Much of this site on the GspE N-terminal domain-containing protein, a type II secretion system protein from Nitrospira, consists of strands and loops that mix aromatic rings, prolines and aliphatic groups with polar side chains. The problem for a binder was to cover that nonpolar surface without leaving buried polar groups short of hydrogen-bond partners.

Target sequence: MNDCSDLMSLKAAIRDSQDQGILPADADAGRRFQVLAAEIAVPVLRELRNTLCLEGVTANLLMALDELTPYVGLEVEDPHTTLWIHPSFAAPEVQTSIQGGRYPLYCSVRHLSYRVLTPASLETILVEQLRLVLCPPQPIM

Starting nanobody sequence: EVQLVESGGGLVQTGDSLRLSCAASGSTLGSYITAWFRQAPGKQRELVARVFFNGITDYADFAKVRFTISRDTAKQTVYLQMSSLRPEDTAVYYCAVGRNFYFYWGQGTQVTVSS

In silico complex, binder last:
């Protein structure tokens, strides 16, 4: 690739990946997420894991802070459910995604701006997402 | 509103490789879970592999070693690379995408693996 048109094509692909959230637009966003994860997200997830385990629900912490696409999360064994918290690299926010339970294609994504991110606001969102998947409405009685 | 069209299926021999493609229209794949399912005659449809927003992939136990899911959001296409195919992989393979409770399915492509 020895001409300018190949470099222009690469630049366009990088921009598309940044717009899709695949490639970070802000190199410091990963570092900021590591700090927020350690101070807020991991303590909240640990408390949720501990509460679930005390009630007999096996759950494990997920940690991948040194990846290009970093995340922390919680995996519940039965029903198999995975909850992730990961940064947006296009905006100053975290995204919380949950998948699993009864429907393999079910996933829900919530957004939480760093401006309002606290242990309480994060816990509220995570509990709402977990309740929908772990404790679905019962059939007609 | 998402339309999905699978291609790349066919008749192959045990041990062959095959790449399935799924072209999406009507929405951006990057905002959906994208997945491949399969359904053999007389069996329930089962997940093969899926890709989440953040690029994390998940595989059924039977697919972990032999199959690879990927997507190209610039082309709005998701792929399933299958290797070391076996007769038990014979099935209709479906492309699917999901977000919240909105699920969209392709028509399916037949893969037949002969002895």
């Amino acid at each position: 690739m020895n001409d300018c048109s190949d470099l222009m094509s690469l630049k366009a692909a990088i921009r598309d990946s940044q717009d899709q959230g695949i490639l970070p637009a802000d190199a410091d966003a990963g570092r900021r997420f590591q700090v927020l994860a350690a101070e807020i997200a991991v303590p909240v997830l640990r408390e949720l894991r501990n509460t679930l385990c005390l009630e007999g629900v096996t759950a494990n912490l997920l940690m991948a802070l040194d990846e290009l696409t970093p995340y922390v999360g919680l995996e519940v064994e039965d029903p198999h459910t995975t909850l992730w918290i990961h940064p947006s690299f296009a905006a100053p926010e975290v995204q919380t995604s949950i998948q699993g339970g009864r429907y393999p294609l079910y996933c829900s994504v919530r957004h939480l701006s760093y401006r309002v991110l606290t242990p309480a606001s994060l816990e509220t969102i995570l509990v709402e997402q977990l309740r929908l998947v772990l404790c679905p409405p019962q059939p007609i009685m | 509103e998402v339309q999905l069209v699978e291609s790349g299926g066919g008749l192959v021999q045990t041990g062959d490789s095959l790449r399935l493609s799924c072209a999406a229209s009507g929405s951006t794949l990057g905002s959906y879970i994208t997945a491949w399912f399969r359904q053999a005659p007389g069996k329930q449809r089962e997940l093969v592999a899926r890709v989440f927003f953040n690029g994390i992939t998940d595989y059924a136990d039977f697919a972990k070693v032999r199959f690879t899911i990927s997507r190209d959001t610039a082309k709005q296409t998701v792929y399933l690379q299958m290797s070391s195919l076996r007769p038990e992989d014979t099935a209709v393979y479906y492309c699917a995408v999901g977000r919240n409770f909105y699920f969209y399915w392709g028509q399916g492509t037949q893969v037949t693996v002969s002895s």

Every structure and outcome described here came from computation, and nothing was measured. Residues were numbered sequentially along each chain, without an antibody numbering scheme. Each trial edited the best nanobody so far, called the reference, and was compared with it.

## Trial 1: I56Y

The CDR2 edit I56Y was about level with the reference by the score and was not kept. Isoleucine had rested against target Y71 and W84, whereas tyrosine retained only W84, and binder R50 gained packing against target P104. The larger ring appeared to offer no net advantage.

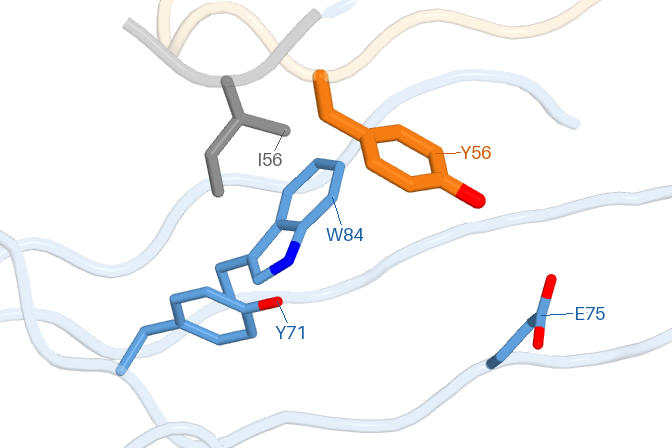
I56Y is shown with the old side chain in gray, the new one in orange, and target Y71, E75 and W84 in blue. Each close-up shows one of several predicted models, with close polar atoms joined by dashes; the description keeps to bonds found in a majority of the models.

## Trial 2: T28H and F52I

Combining T28H in CDR1 with F52I in CDR2 left the score essentially unchanged, and the reference stood. Neither residue at binder position 28 engaged the target consistently. At position 52, isoleucine kept phenylalanine's contact with target Q99 but lost W84, suggesting that this ring contact was dispensable here.

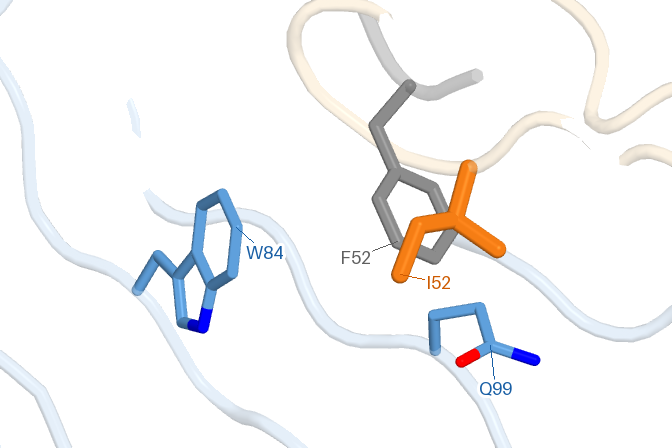
F52I is shown beside target W84 and Q99.

## Trial 3: F101V

F101V, in CDR3, was inferior by the score and was discarded. Phenylalanine had lain against target Y106, and the variant could not be placed reliably on the target. A short, branched side chain probably could not replace the ring's reach and flat surface.

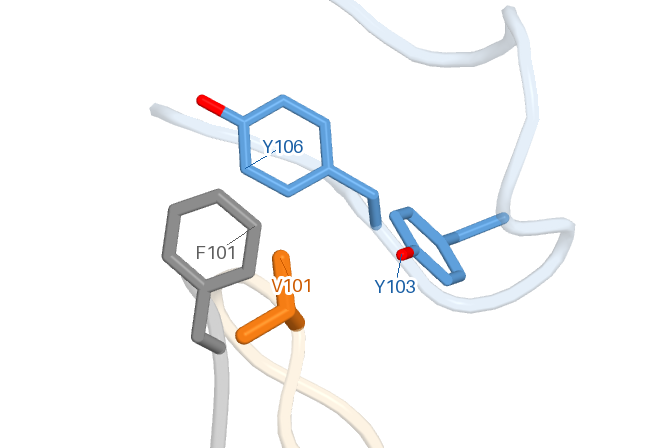
F101V is overlaid on the reference pose near target Y103 and Y106.

## Trial 4: A96E

With A96E at the base of CDR3, the design was inferior by the score. Alanine had touched target L105, while the glutamate variant had no dependable binding arrangement. A longer, charged group was plausibly a poor neighbor for leucine, and alanine stayed.

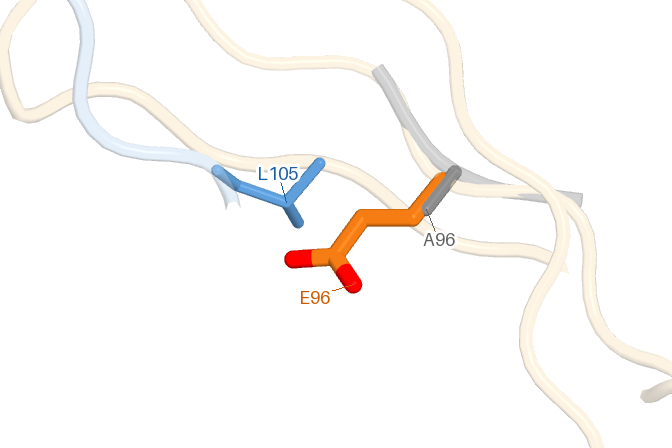
A96E is overlaid on the reference pose beside target L105.

## Trial 5: I33L

The CDR1 edit I33L was superior by the score and entered the reference. Leucine preserved isoleucine's contacts with target L105 and C107 and also reached Q99, while binder F53 gained contact with target S97. Moving the branch farther from the backbone may have improved the fit without sacrificing hydrophobicity.

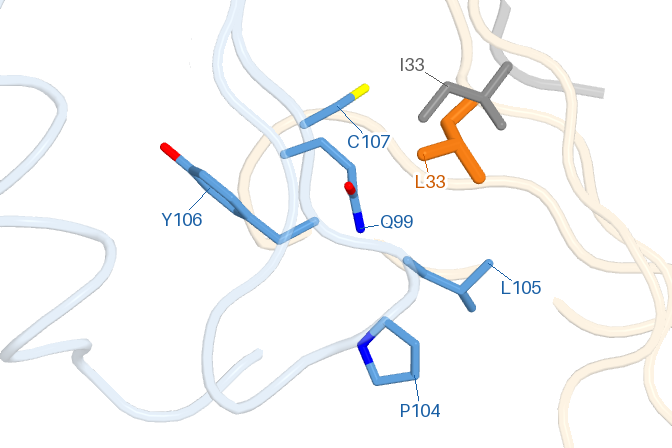
I33L is shown among target Q99, L105 and C107.

## Trial 6: G98V

G98V, in CDR3, proved far inferior by the score to the new reference and was dropped. Glycine had only grazed target L105 and C107, and with valine the complex became uncertain. There may have been no room for a side chain, or the loop may have needed glycine's backbone freedom.

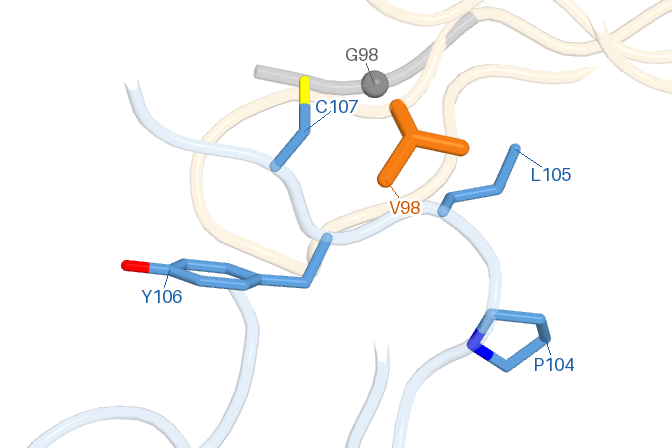
G98V is superimposed on the reference pose near target L105 and C107.

## Trial 7: F101N

F101N was far inferior by the score and was rejected. In the current reference, binder F101 nestled among target Y103, Y106, P136, P137 and P139, and its backbone hydrogen-bonded to that of target I140. The variant lacked a reliable placement, consistent with a small polar amide being ill suited to these tyrosine and proline rings.

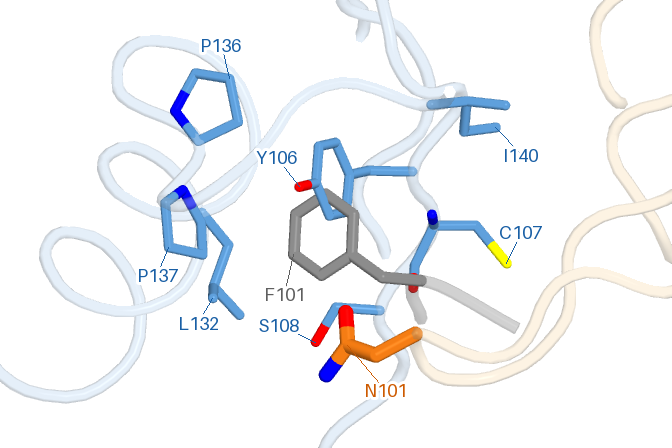
F101N is shown with target Y106, L132, P136, P137 and I140.

## Trial 8: F101M and Y102F

Together, the CDR3 edits F101M and Y102F were far inferior by the score, and neither was kept. Binder F101 had occupied the tyrosine and proline patch, with binder Y102 against target I140, but the variant's contacts could not be established. Both replacements were hydrophobic, and loss of the ring at 101, the hydroxyl at 102, or both could have been responsible.

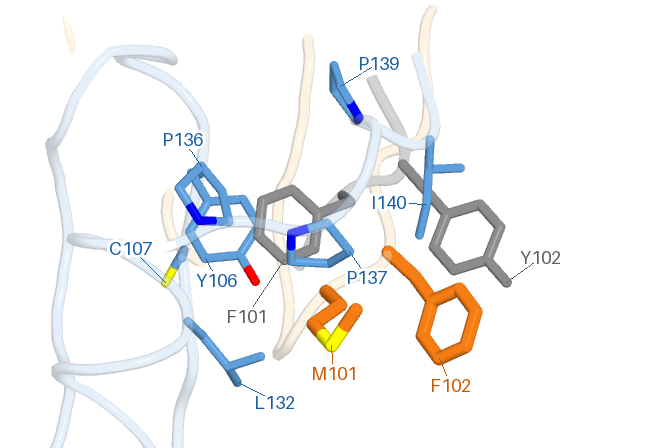
F101M and Y102F appear near target Y106, P136, P137, P139 and I140.

## Trial 9: N54S

By the score, the CDR2 edit N54S was far inferior, so asparagine remained. It had only brushed target Q20 and H86, yet the serine variant yielded no trustworthy complex. Such marginal contacts did not explain so large a decline.

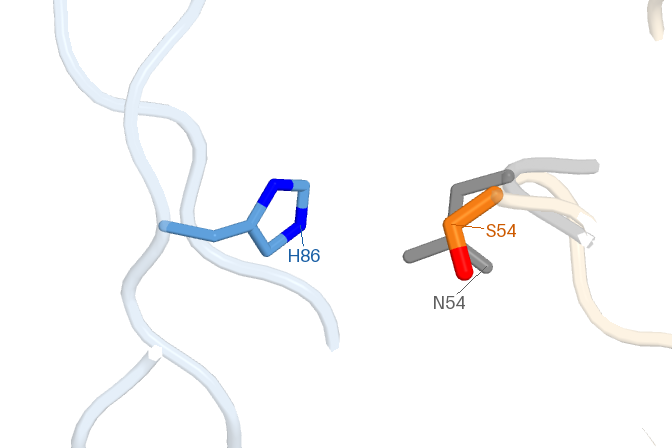
N54S is overlaid on the reference pose beside target H86.

## Trial 10: F101H

F101H gave a design far inferior by the score, which was set aside. Phenylalanine's packing against the target's tyrosines and prolines gave way to an uncertain placement. Histidine is aromatic but smaller and more polar, so aromaticity alone seemed insufficient.

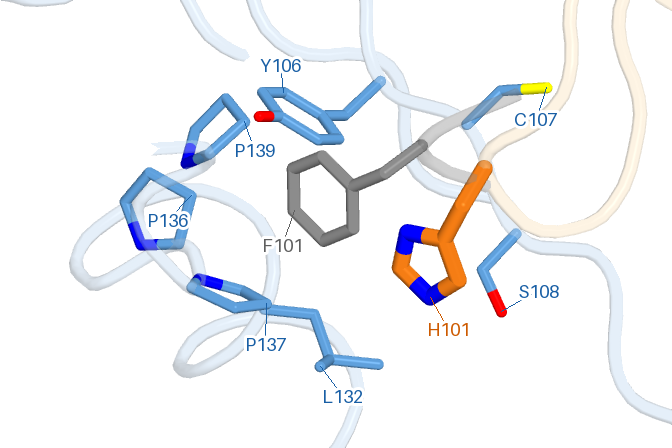
F101H is shown with target Y106, L132, P136, P137 and P139.

## Trial 11: A96V and F101E

The pair A96V and F101E was far inferior by the score and was discarded. Alanine had met target L105 and phenylalanine the patch around target Y106, whereas the variant had no well-defined position. Crowding by valine and burial of glutamate's charge were both plausible, and the trial could not separate them.

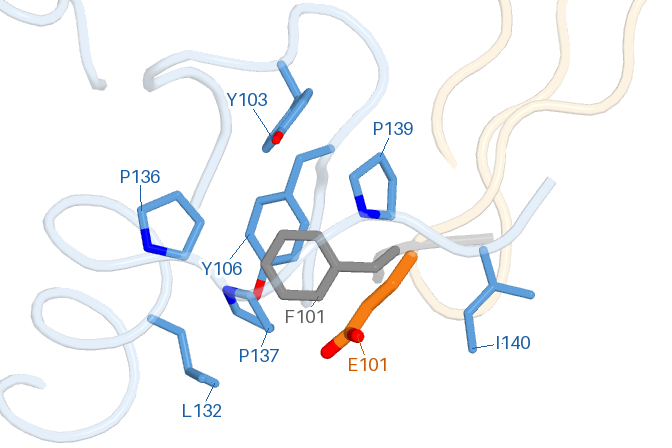
F101E is superimposed on the reference pose near target Y103, Y106, P136 and P137.

## Trial 12: F101S and Y102H

Introducing F101S with Y102H made the design far inferior by the score, leaving the reference in place. The original rings had covered the target's tyrosine and proline patch and I140, and no dependable contacts could be assigned to their replacements. Both edits reduced nonpolar surface, which may have accounted for their joint effect.

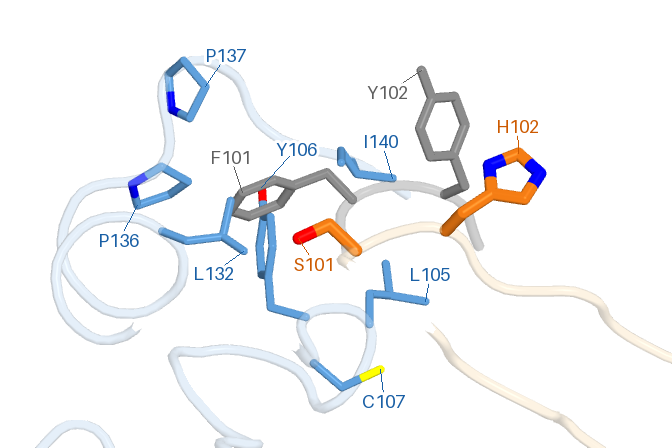
F101S and Y102H appear with target Y106, P136, P137 and I140.

## Trial 13: I56Y and F101S

I56Y combined with F101S was far inferior by the score and was not retained. Binder I56 had only skimmed target W84 in this reference, whereas binder F101 was extensively packed, and the variant's placement was unresolved. Earlier trials made F101S the likelier cause, although it was never tested alone and I56Y had been neutral in a different reference.

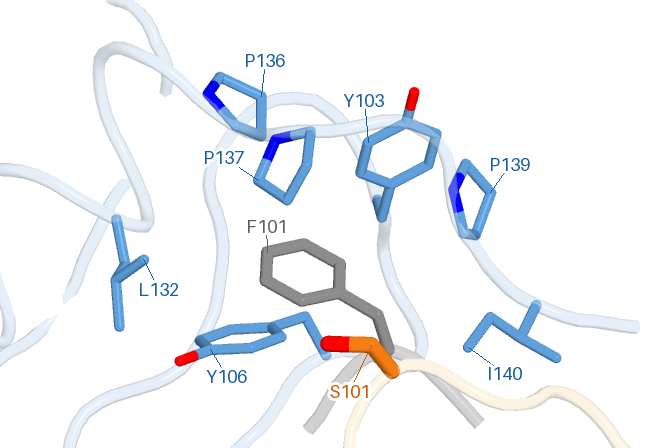
F101S is overlaid on the reference pose among target Y103, Y106, P136 and P137.

## Trial 14: F103H

F103H, in CDR3, was far inferior by the score, and phenylalanine was kept. Its ring had contacted target Y103, L105, Y106 and P139, while the histidine variant could not be positioned with confidence. A polar ring probably matched this largely hydrophobic surface poorly.

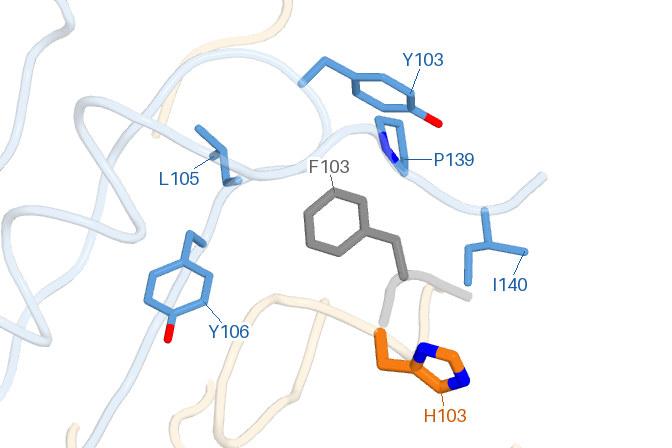
F103H is shown beside target Y103, L105, Y106 and P139.

## Trial 15: F52H and N54Y

The CDR2 edits F52H and N54Y were together far superior by the score, and both were carried forward. Binder H52 kept the contact with target W84 and exchanged Q99 for S97, to which it also hydrogen-bonded. Where asparagine had scarcely reached the target, binder Y54 lay against target T69, P70 and H86 and hydrogen-bonded to the P70 backbone. Elsewhere, binder R50 gained a hydrogen bond to target H80, and binder F53 lost its contact with target S97.

Rings able both to pack and to form hydrogen bonds appeared to suit this more polar region. Neither edit was tried alone, so the gain could be credited only to the pair.

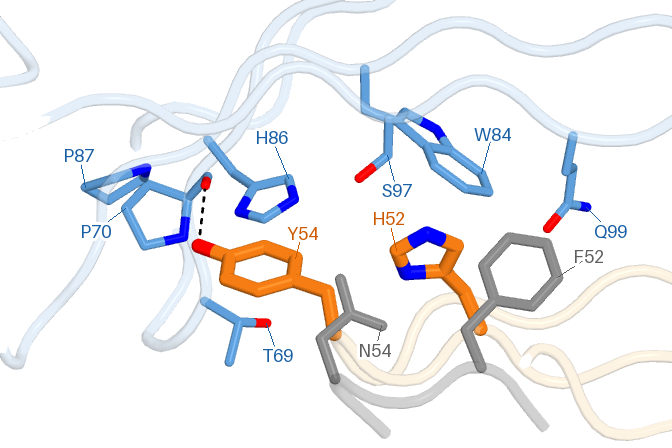
F52H and N54Y are shown with target T69, P70, W84, H86, S97 and Q99.

## Trial 16: F103I

Against the updated reference, F103I was far inferior by the score and was rejected. Isoleucine still touched target L105 but lost phenylalanine's contacts with target Y103 and Y106. Taken with F103H, this suggested that the position needed both a broad ring and nonpolar character.

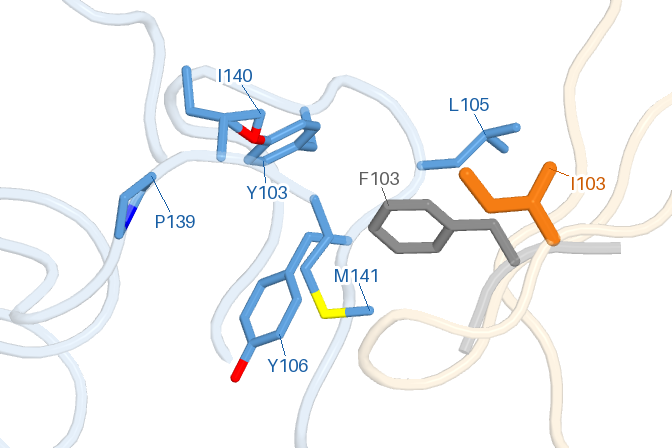
F103I is shown near target Y103, L105 and Y106.

## The resulting design and the target's preferences

The best design, from trial 15, carried I33L, F52H and N54Y. It was far superior to the start by the score, although its interface was predicted with only moderate confidence.

Final sequence: EVQLVESGGGLVQTGDSLRLSCAASGSTLGSYLTAWFRQAPGKQRELVARVHFYGITDYADFAKVRFTISRDTAKQTVYLQMSSLRPEDTAVYYCAVGRNFYFYWGQGTQVTVSS

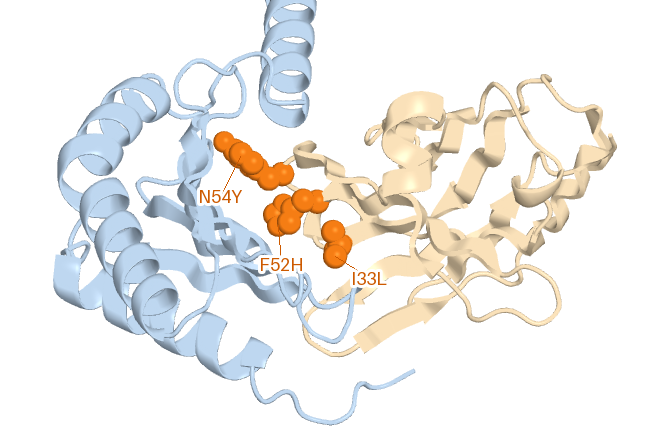
The whole complex is shown with the target in pale blue, the binder in pale orange, and side chains differing from the start as orange spheres.

The predictions favored hydrophobic coverage of the target segment from Y103 to C107. Binder L33, A96 and F103 gathered around target L105 with framework residues F37 and W105, while binder F101 bridged the target's tyrosines and its L132, P136 and P137. Leucine was preferred to isoleucine at binder position 33, and phenylalanine to every alternative tried at 101 and 103. Binder R50, D58 and N100 supplied modelled hydrogen bonds but were never varied.

In CDR2, the predictions favored the hydrogen-bonding rings H52 and Y54 as a pair, facing target S97 and P70, while binder position 56 tolerated tyrosine in the starting design. They argued against smaller or more polar replacements for binder F101 and F103, glutamate at 96, valine in place of G98, and serine at 54.